Engineer: The target is a rubrerythrin diiron-binding domain-containing protein from Planctomycetota, and the binder is a minibinder of 74 residues. The two sequences come first.
Target: MKPELKQALDQARKLEMDGIEFYTQAAEGCGVLSGKRMFESFAADERRHLRIITDLAEGIGVDVAGMPMPRDEIRTLFTEATERLGDYVEATSDESDAVRVAMGMEKESYDLYAGQAETADDEAVRQLFERLAREENQHYEMLENTIEYLTSNEEWFLWKEWALIVGDQSSLGTG
Starting binder: RSEAERIMASGASDEEKLRQLRHLLRELRAEALSLEDPPGPHRGLSEEEYEEYKRQKREIYRAYREVKARIAAQ

Predicted starting complex, target first:
Amino acid sequence: MKPELKQALDQARKLEMDGIEFYTQAAEGCGVLSGKRMFESFAADERRHLRIITDLAEGIGVDVAGMPMPRDEIRTLFTEATERLGDYVEATSDESDAVRVAMGMEKESYDLYAGQAETADDEAVRQLFERLAREENQHYEMLENTIEYLTSNEEWFLWKEWALIVGDQSSLGTG
Amino acid sequence: RSEAERIMASGASDEEKLRQLRHLLRELRAEALSLEDPPGPHRGLSEEEYEEYKRQKREIYRAYREVKARIAAQ
């Protein structure tokens, strides 16, 4: 394995481990179910990324084609939990700051994976990094939508409002 | 007047306004990706374009919440 690839995988493992801890703590600290579940889903995605990076570093083949994209996981999560109505809850400044910090972390991970995909010599390695970059971009997009919602309303979105945050999906109930 | 403001000022029912605001949000996102869905946080937009994109999203989110508040007050 090239020294530069090894260094990139070491950096990726650190970013994924930091992300797992961050999203786990953000979920524990979030007082609203919709935000809590979003952070938990992202933590699960980051655990899967850590396993992928670890396998790659050990020369184990990784097939990502059958793995769900983060946006699809969130869509499934929120669609299957249909009866969680509640009142709007004010978002704390700590919760908003956590989303902003997460966006920076996702941008850093995205830049790493997109850069590695651009320089990869092996097609399978290139496709793997491209997939990881796309997954981090989906996290970033959902976080960006979340922070724009929180900035506008100073409240968390309701469970049934997940479509506002997920993006890029068929309309719920529109023709 | 922005498209969100036009929707809010219309005579449409509150349910229809929610539908139109969701549709507007999807169109805004699609326009931001008009350059072949580029990956990345800025979606190929200049800094000025990206700030305008965010401003428009905030306006739509605020309008949506306002309609929900009106429905809850009934």
């Amino acid at each position: 394995m090239k020294p530069e690839l090894k260094q990139a995988l070491d950096q990726a493992r650190k970013l994924e481990m930091d992300g797992i801890e961050f999203y786990t703590q953000a979920a524990e600290g979030c007082g609203v179910l919709s935000g809590k579940r979003m952070f938990e889903s992202f933590a699960a995605d980051e655990r899967r990324h850590l396993r992928i990076i670890t396998d790659l570093a050990e020369g184990i083949g990784v097939d990502v084609a059958g793995m769900p994209m983060p946006r699809d996981e969130i869509r499934t999560l929120f669609t299957e939990a249909t009866e969680r109505l509640g009142d709007y809850v004010e978002a704390t400044s700590d919760e908003s700051d956590a989303v902003r910090v997460a966006m920076g972390m996702e941008k850093e991970s995205y830049d790493l994976y997109a850069g590695q995909a651009e320089t990869a010599d092996d097609e399978a390695v290139r496709q793997l990094f491209e997939r990881l970059a796309r997954e981090e971009n989906q996290h970033y997009e959902m976080l960006e939508n979340t922070i724009e919602y929180l900035t506008s309303n100073e409240e968390w979105f309701l469970w049934k409002e997940w479509a506002l945050i997920v993006g890029d999906q068929s309309s719920l109930g529109t023709g | 007047r922005s498209e969100a403001e036009r929707i809010m000022a219309s005579g449409a029912s509150d349910e229809e306004k929610l539908r139109q605001l969701r549709h507007l949000l999807r169109e805004l996102r699609a326009e931001a990706l008009s350059l072949e869905d580029p990956p990345g946080p800025h979606r190929g937009l200049s800094e000025e374009e990206y700030e305008e994109y965010k401003r428009q999203k905030r306006e739509i989110y605020r309008a949506y919440r306002e309609v929900k508040a009106r429905i809850a007050a009934q």
Where does the binder sit?

Analyst: Mostly along target helices, on a strongly acidic stretch that includes Glu141, Glu144 and Glu148, with Tyr110 and Tyr140 towards one end. Leu164 offers a greasy spot, and loops add Leu85, Tyr88 and Glu155. The binder reaches this surface with its helix 2, its helix 3 and the proline-rich loop between them. Structures and outcomes alike are computed, not measured: each change in binding reflects how a structure prediction model scores that variant's interface.

Engineer: Start with K68L, near the end of binder helix 3. What happens when that lysine becomes leucine?

Analyst: The variant is much less likely to bind, by the model, so the starting design stays the reference. Lys68 lies against the target's Tyr88, and with leucine the model finds no docking it trusts. A plausible reason is the loss of a long, positively charged side chain next to an acidic surface.

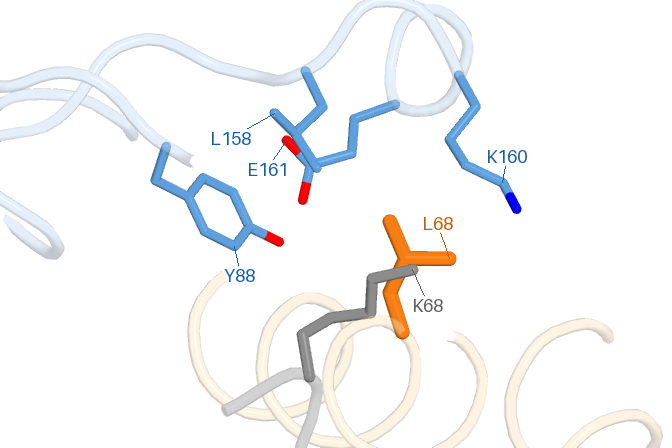
Close-up of K68L, with the old side chain in gray, the new one in orange and the target's Tyr88, Leu158, Lys160 and Glu161 in blue. Dashes in these pictures mark polar contacts in a single prediction; the discussion ignores those that don't recur across predictions.

Engineer: Next is K57Y, in the middle of helix 3, trading a charge for an aromatic ring.

Analyst: This substitution is computed to be strongly unfavorable, and the reference is unchanged. Lys57 forms a salt bridge with the target's Glu144 and a hydrogen bond with Asn145. Tyrosine has no positive charge to answer that glutamate, which probably contributes to the loss of a dependable pose.

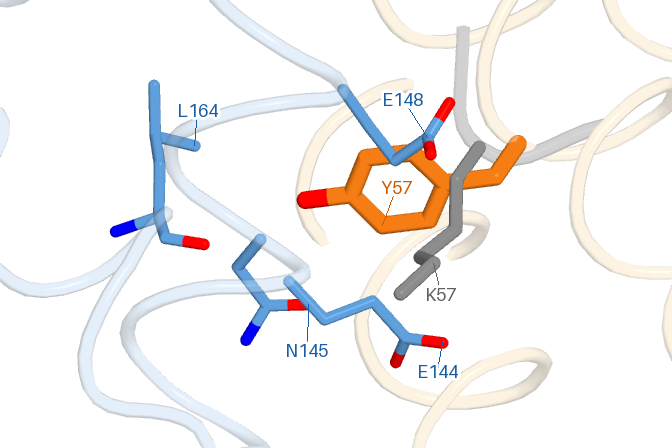
Close-up of K57Y, the variant laid onto the earlier design's pose, with the target's Glu144, Asn145, Glu148 and Leu164.

Engineer: What about L25I on helix 2? The two side chains are the same size and differ only in branching.

Analyst: It is more likely to bind, by the model, and becomes the reference. Residue 25 rests on the target's Leu164 before and after. Elsewhere, binder Arg29 gains a salt bridge with Glu141, though it now lies near the like-charged Arg71, and Arg43 packs against Glu144. In exchange, Arg29 loses a hydrogen bond to the backbone of Leu164, and Arg58 loses packing on Glu148 and Thr151. Perhaps isoleucine's shape suits the spot better, but the contacts don't settle it.

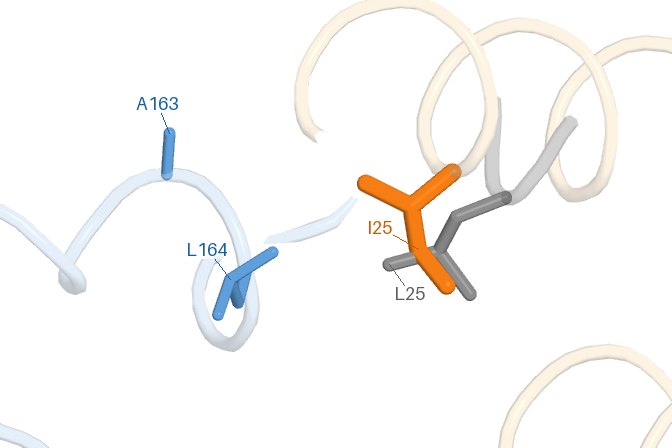
Close-up of L25I, with the target's Ala163 and Leu164.

Engineer: Now a pair on helix 3, Y50K/R65Y.

Analyst: The pair is computed to be far less favorable than the reference, which stays. Tyr50 has a hydrogen bond with the target's Glu144, while Arg65 packs on Asn153 and Glu155 and forms a salt bridge with Glu155. The variant has no reliable pose. Losing the arginine's charge opposite Glu155 may matter, but this pair alone can't divide the blame.

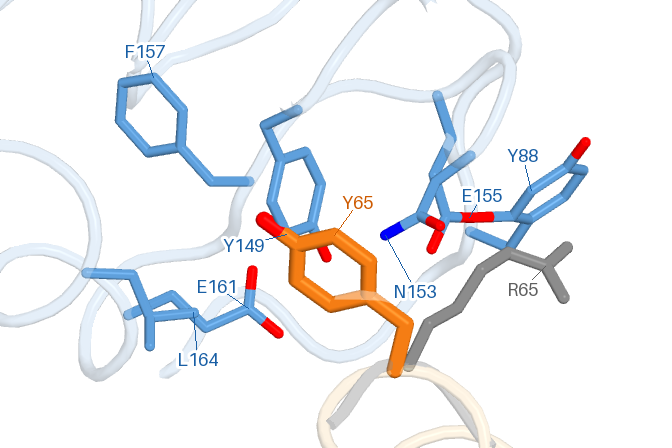
Close-up of R65Y from this pair, the variant laid onto the earlier design's pose, with the target's Tyr88, Tyr149, Asn153, Glu155, Phe157, Glu161 and Leu164.

Engineer: And I25A/Y64H, which changes one residue on each helix?

Analyst: Much less likely to bind, by the model; the reference holds. Ile25 and Tyr64 both pack on the target's Leu164, and Tyr64 also touches Glu161. Alanine is smaller and histidine more polar, so the greasy contact around Leu164 probably weakens. Which change does more harm remains open.

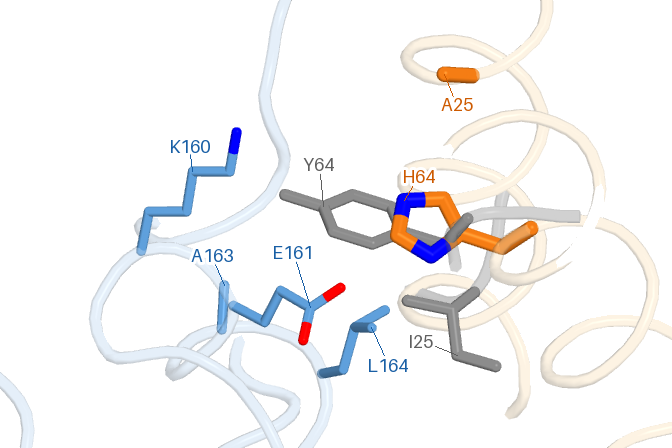
Close-up of Y64H and I25A, with the target's Lys160, Glu161, Ala163 and Leu164.

Engineer: Move to the loop: E36L/R43F puts two hydrophobic side chains there.

Analyst: This one is computed to be unfavorable, though less drastically, and is not carried forward. Arg43 gives up a salt bridge with the target's Glu144, a hydrogen bond with Asn137 and packing on Tyr140; Phe43 touches only Glu141. Glu36 merely grazes Asn137, and Leu36 finds no lasting partner. The loop also loses Asp37's backbone hydrogen bond to Asn137. Hydrophobic side chains with so little to cover them are a likely cost, but the two effects can't be separated.

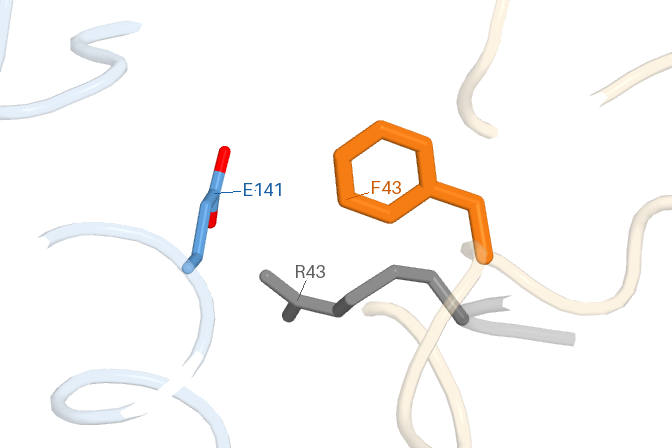
Close-up of R43F, the old binder laid onto the new pose, with the target's Glu141.

Engineer: D37S, also in the loop, swaps a negative charge for a small polar side chain. How does it fare?

Analyst: By the model, it is more likely to bind, and it is the new reference. The backbone hydrogen bond from residue 37 to the target's Asn137 survives, while Arg29 loses its packing on Gly167. The listed contacts therefore don't explain the gain. One possible reason is that removing a negative charge eases repulsion from the acidic surface.

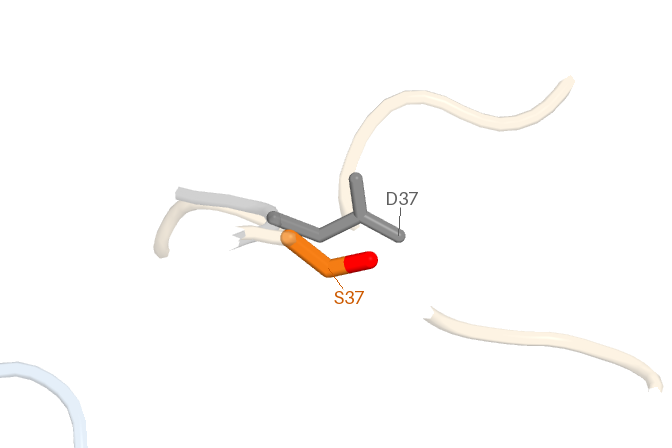
Close-up of D37S, where no target residue is close enough to be drawn.

Engineer: Then R22E/Y61M, with a charge reversal on helix 2 and a tyrosine replaced on helix 3.

Analyst: The combination is less likely to bind, by the model, so the reference remains. Tyr61 packs on the target's Glu148, Tyr149 and Leu164, and hydrogen-bonds to the backbone of Leu164; its own backbone bonds to Asn153. Met61 keeps only packing on Ser152. Glu22 does pack on Leu164, where Arg22 makes only marginal contact. Methionine's lack of a hydroxyl and ring may explain part of the loss, but the charge reversal could contribute too.

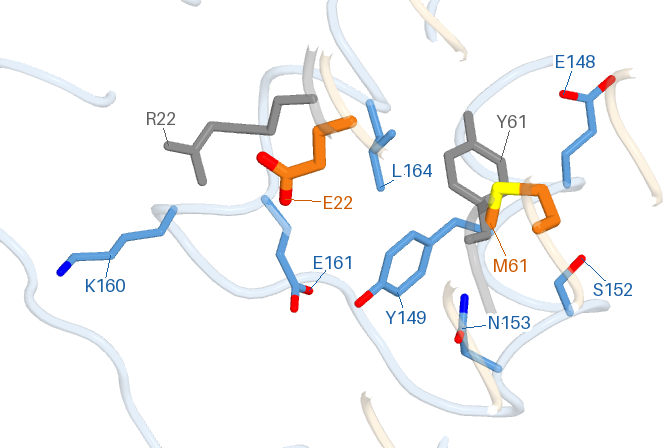
Close-up of Y61M and R22E, with the target's Glu148, Tyr149, Ser152, Asn153, Lys160, Glu161 and Leu164.

Engineer: R43F comes up again, this time with a different loop partner: G40I/R43F.

Analyst: Together they are computed to be favorable, and the variant becomes the reference. Gly40 loses a backbone hydrogen bond to the target's Tyr140, but Ile40 packs on Lys107, Tyr110 and Tyr140. Phe43 gives up Arg43's salt bridge with Glu144 and its hydrogen bond with Asn137, yet packs on Tyr140, Glu141 and Glu144. The backbone bond to Asn137 passes from Ser37 to Pro38. Added hydrophobic surface beside the two tyrosines is a reasonable explanation, with the credit shared.

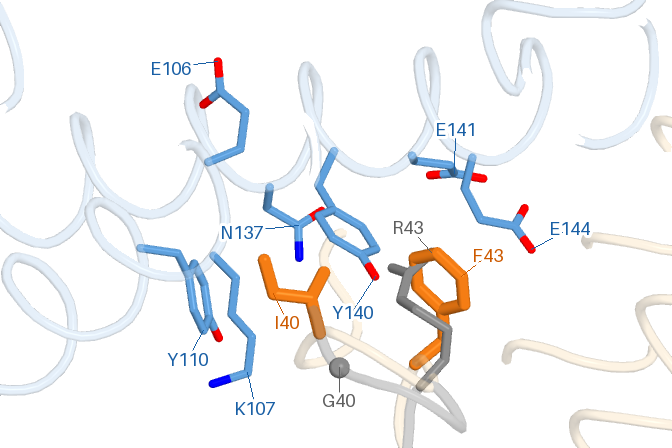
Close-up of R43F and G40I, with the target's Glu106, Lys107, Tyr110, Asn137, Tyr140, Glu141 and Glu144.

Engineer: Back to helix 3 with K68N, which is polar but shorter and uncharged.

Analyst: Much less likely to bind, by the model, so it is dropped. In the current reference, Lys68 forms salt bridges with the target's Glu155 and Glu161 and packs on Leu85 and Tyr88. Asn68 makes hydrogen bonds with Tyr88, Lys160 and Glu161, but the binder shifts, and Arg22 and Ile25 both come away from Leu164. Neutral hydrogen bonds probably don't make up for the lost charge pairing.

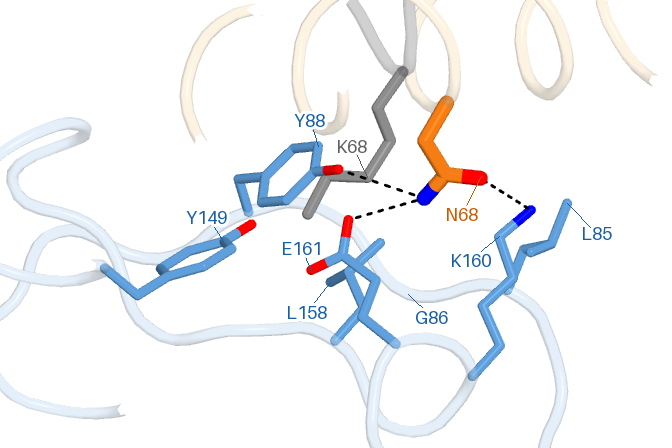
Close-up of K68N, with the target's Leu85, Gly86, Tyr88, Tyr149, Leu158, Lys160 and Glu161.

Engineer: Does I25L/K68N, which also returns residue 25 to leucine, behave differently?

Analyst: No, it too is computed to be strongly unfavorable, and the reference stands. Asn68 makes the same new hydrogen bonds, the binder again shifts, and Leu25 has no stable contact with the target. Since K68N alone already does badly, its lost charge is the likelier cause, and the pair says little about Leu25 itself.

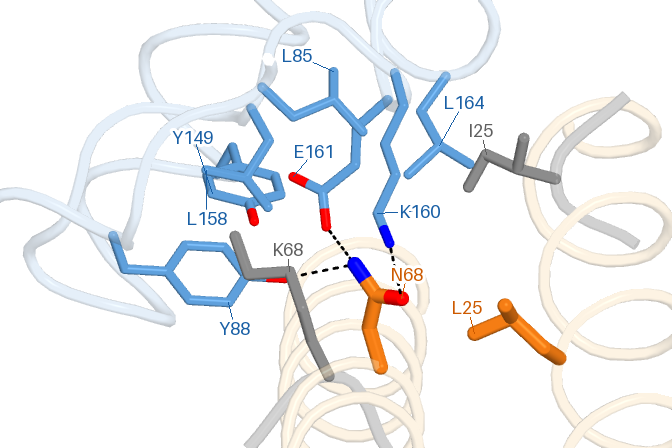
Close-up of K68N and I25L, with the target's Leu85, Tyr88, Tyr149, Leu158, Lys160, Glu161 and Leu164.

Engineer: What does R58F do, placing a phenylalanine on helix 3?

Analyst: It makes binding much less likely, by the model, and the reference keeps its arginine. Arg58 forms a salt bridge with the target's Glu148. Phenylalanine cannot, which probably helps explain why no trustworthy docking emerges.

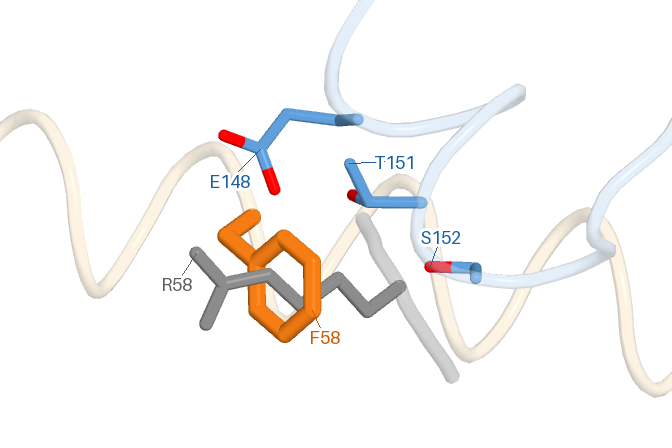
Close-up of R58F, the variant laid onto the earlier design's pose, with the target's Glu148, Thr151 and Ser152.

Engineer: And R19W/R58F, adding a tryptophan on helix 2?

Analyst: Again computed to be far less favorable; nothing is carried forward. Arg19 only brushes the target's Gly175, so little contact is at stake there. The missing salt bridge to Glu148 is again the likely problem, and Trp19 brings no visible rescue.

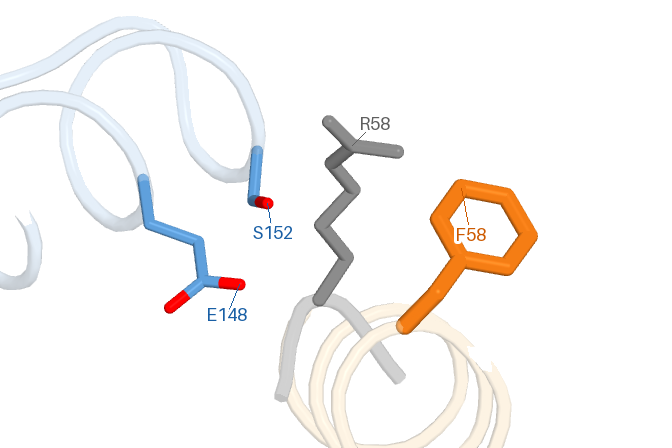
Close-up of R58F from this pair, with the target's Glu148 and Ser152.

Engineer: L18M on helix 2 looks conservative, one hydrophobic side chain for another. What is the result?

Analyst: A variant much less likely to bind, by the model, so Leu18 stays in the reference. Leu18 packs on the target's Leu85, and the methionine version has no settled pose. Methionine could plausibly touch the same leucine, so the contacts don't explain a drop this large.

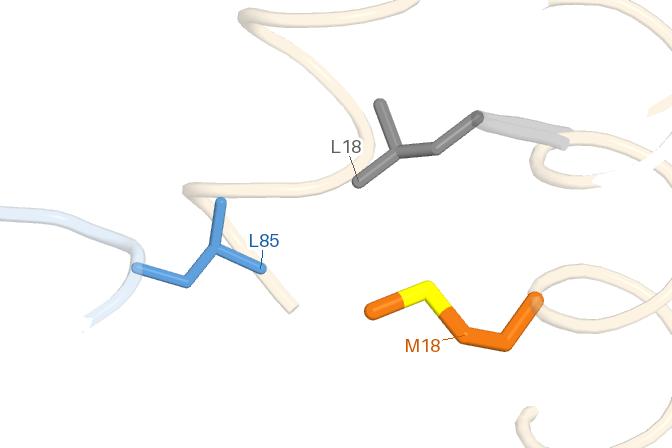
Close-up of L18M, the variant laid onto the earlier design's pose, with the target's Leu85.

Engineer: R22A trims a long helix 2 side chain to almost nothing. Does the interface tolerate it?

Analyst: Not in the predictions: the substitution is computed to be strongly unfavorable, and the reference is kept. Arg22 packs on the target's Leu164. Alanine is probably too short to replace that contact, and the pose becomes unreliable.

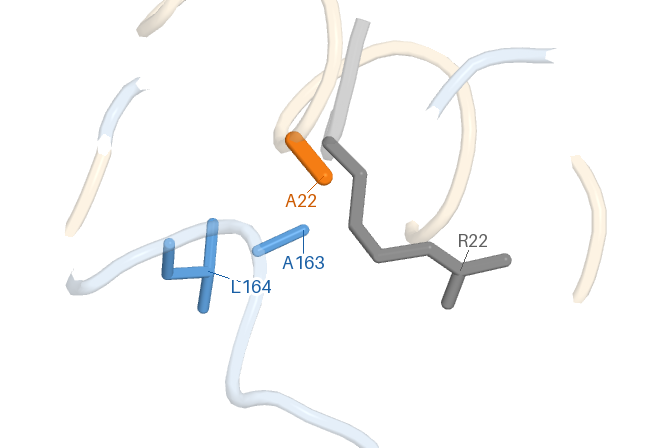
Close-up of R22A, with the target's Ala163 and Leu164.

Engineer: Finally R65Y by itself, without the change at Tyr50.

Analyst: It is much less likely to bind, by the model, and the reference survives. Arg65 pairs with the target's Glu155 and hydrogen-bonds to the backbone of Asn153. Tyrosine lacks the charge for that pairing, a likely reason for the failure. This substitution alone is enough to undo the predicted pose, whatever Y50K adds.

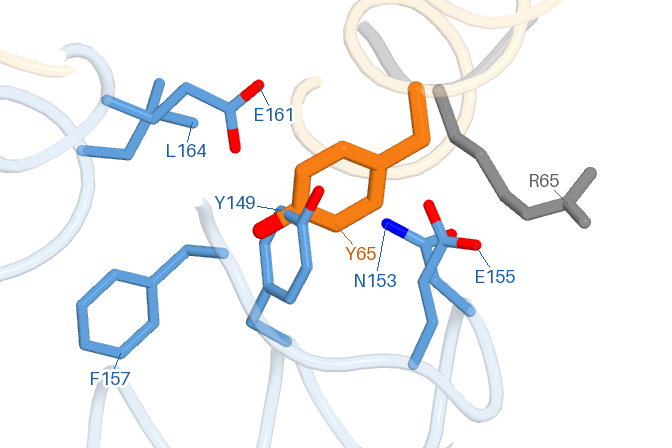
Close-up of R65Y, the variant laid onto the earlier design's pose, with the target's Tyr149, Asn153, Glu155, Phe157, Glu161 and Leu164.

Engineer: Which design is the overall best, then?

Analyst: The one carrying L25I/D37S/G40I/R43F, computed to be far more favorable than the start.
Final binder: RSEAERIMASGASDEEKLRQLRHLIRELRAEALSLESPPIPHFGLSEEEYEEYKRQKREIYRAYREVKARIAAQ

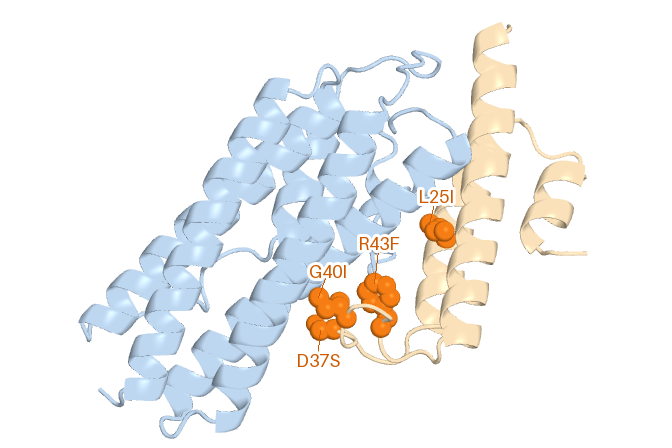
The whole final complex, with the target in pale blue, the binder in pale orange and the side chains that differ from the start as orange spheres.

Engineer: What does this target want from a binder?

Analyst: The predictions favor positive charge along helix 3. Lys57, Arg58, Arg65 and Lys68 face the target's Glu144, Glu148, Glu155 and Glu161, and every uncharged replacement tried there does much worse, whether greasy, aromatic or polar.

Around Leu164, they favor isoleucine at 25 and a long side chain at 22, where alanine fails; glutamate there was tried only alongside Y61M. Tyr61 and Tyr64 also cover this area, but both were tested only in pairs, so their individual importance is less certain, as is Tyr50's. Leu18, against Leu85, is best left alone, even if the reason is unclear.

In the loop, serine is preferred to aspartate at 37. Isoleucine at 40 and phenylalanine at 43 work as a pair beside Tyr110 and Tyr140; Phe43 with Leu36 instead does worse, so its value seems to depend on its surroundings. The things to avoid are giving up a positive charge that faces a glutamate, shortening side chains that cover Leu164, and adding hydrophobic residues that find nothing to pack against.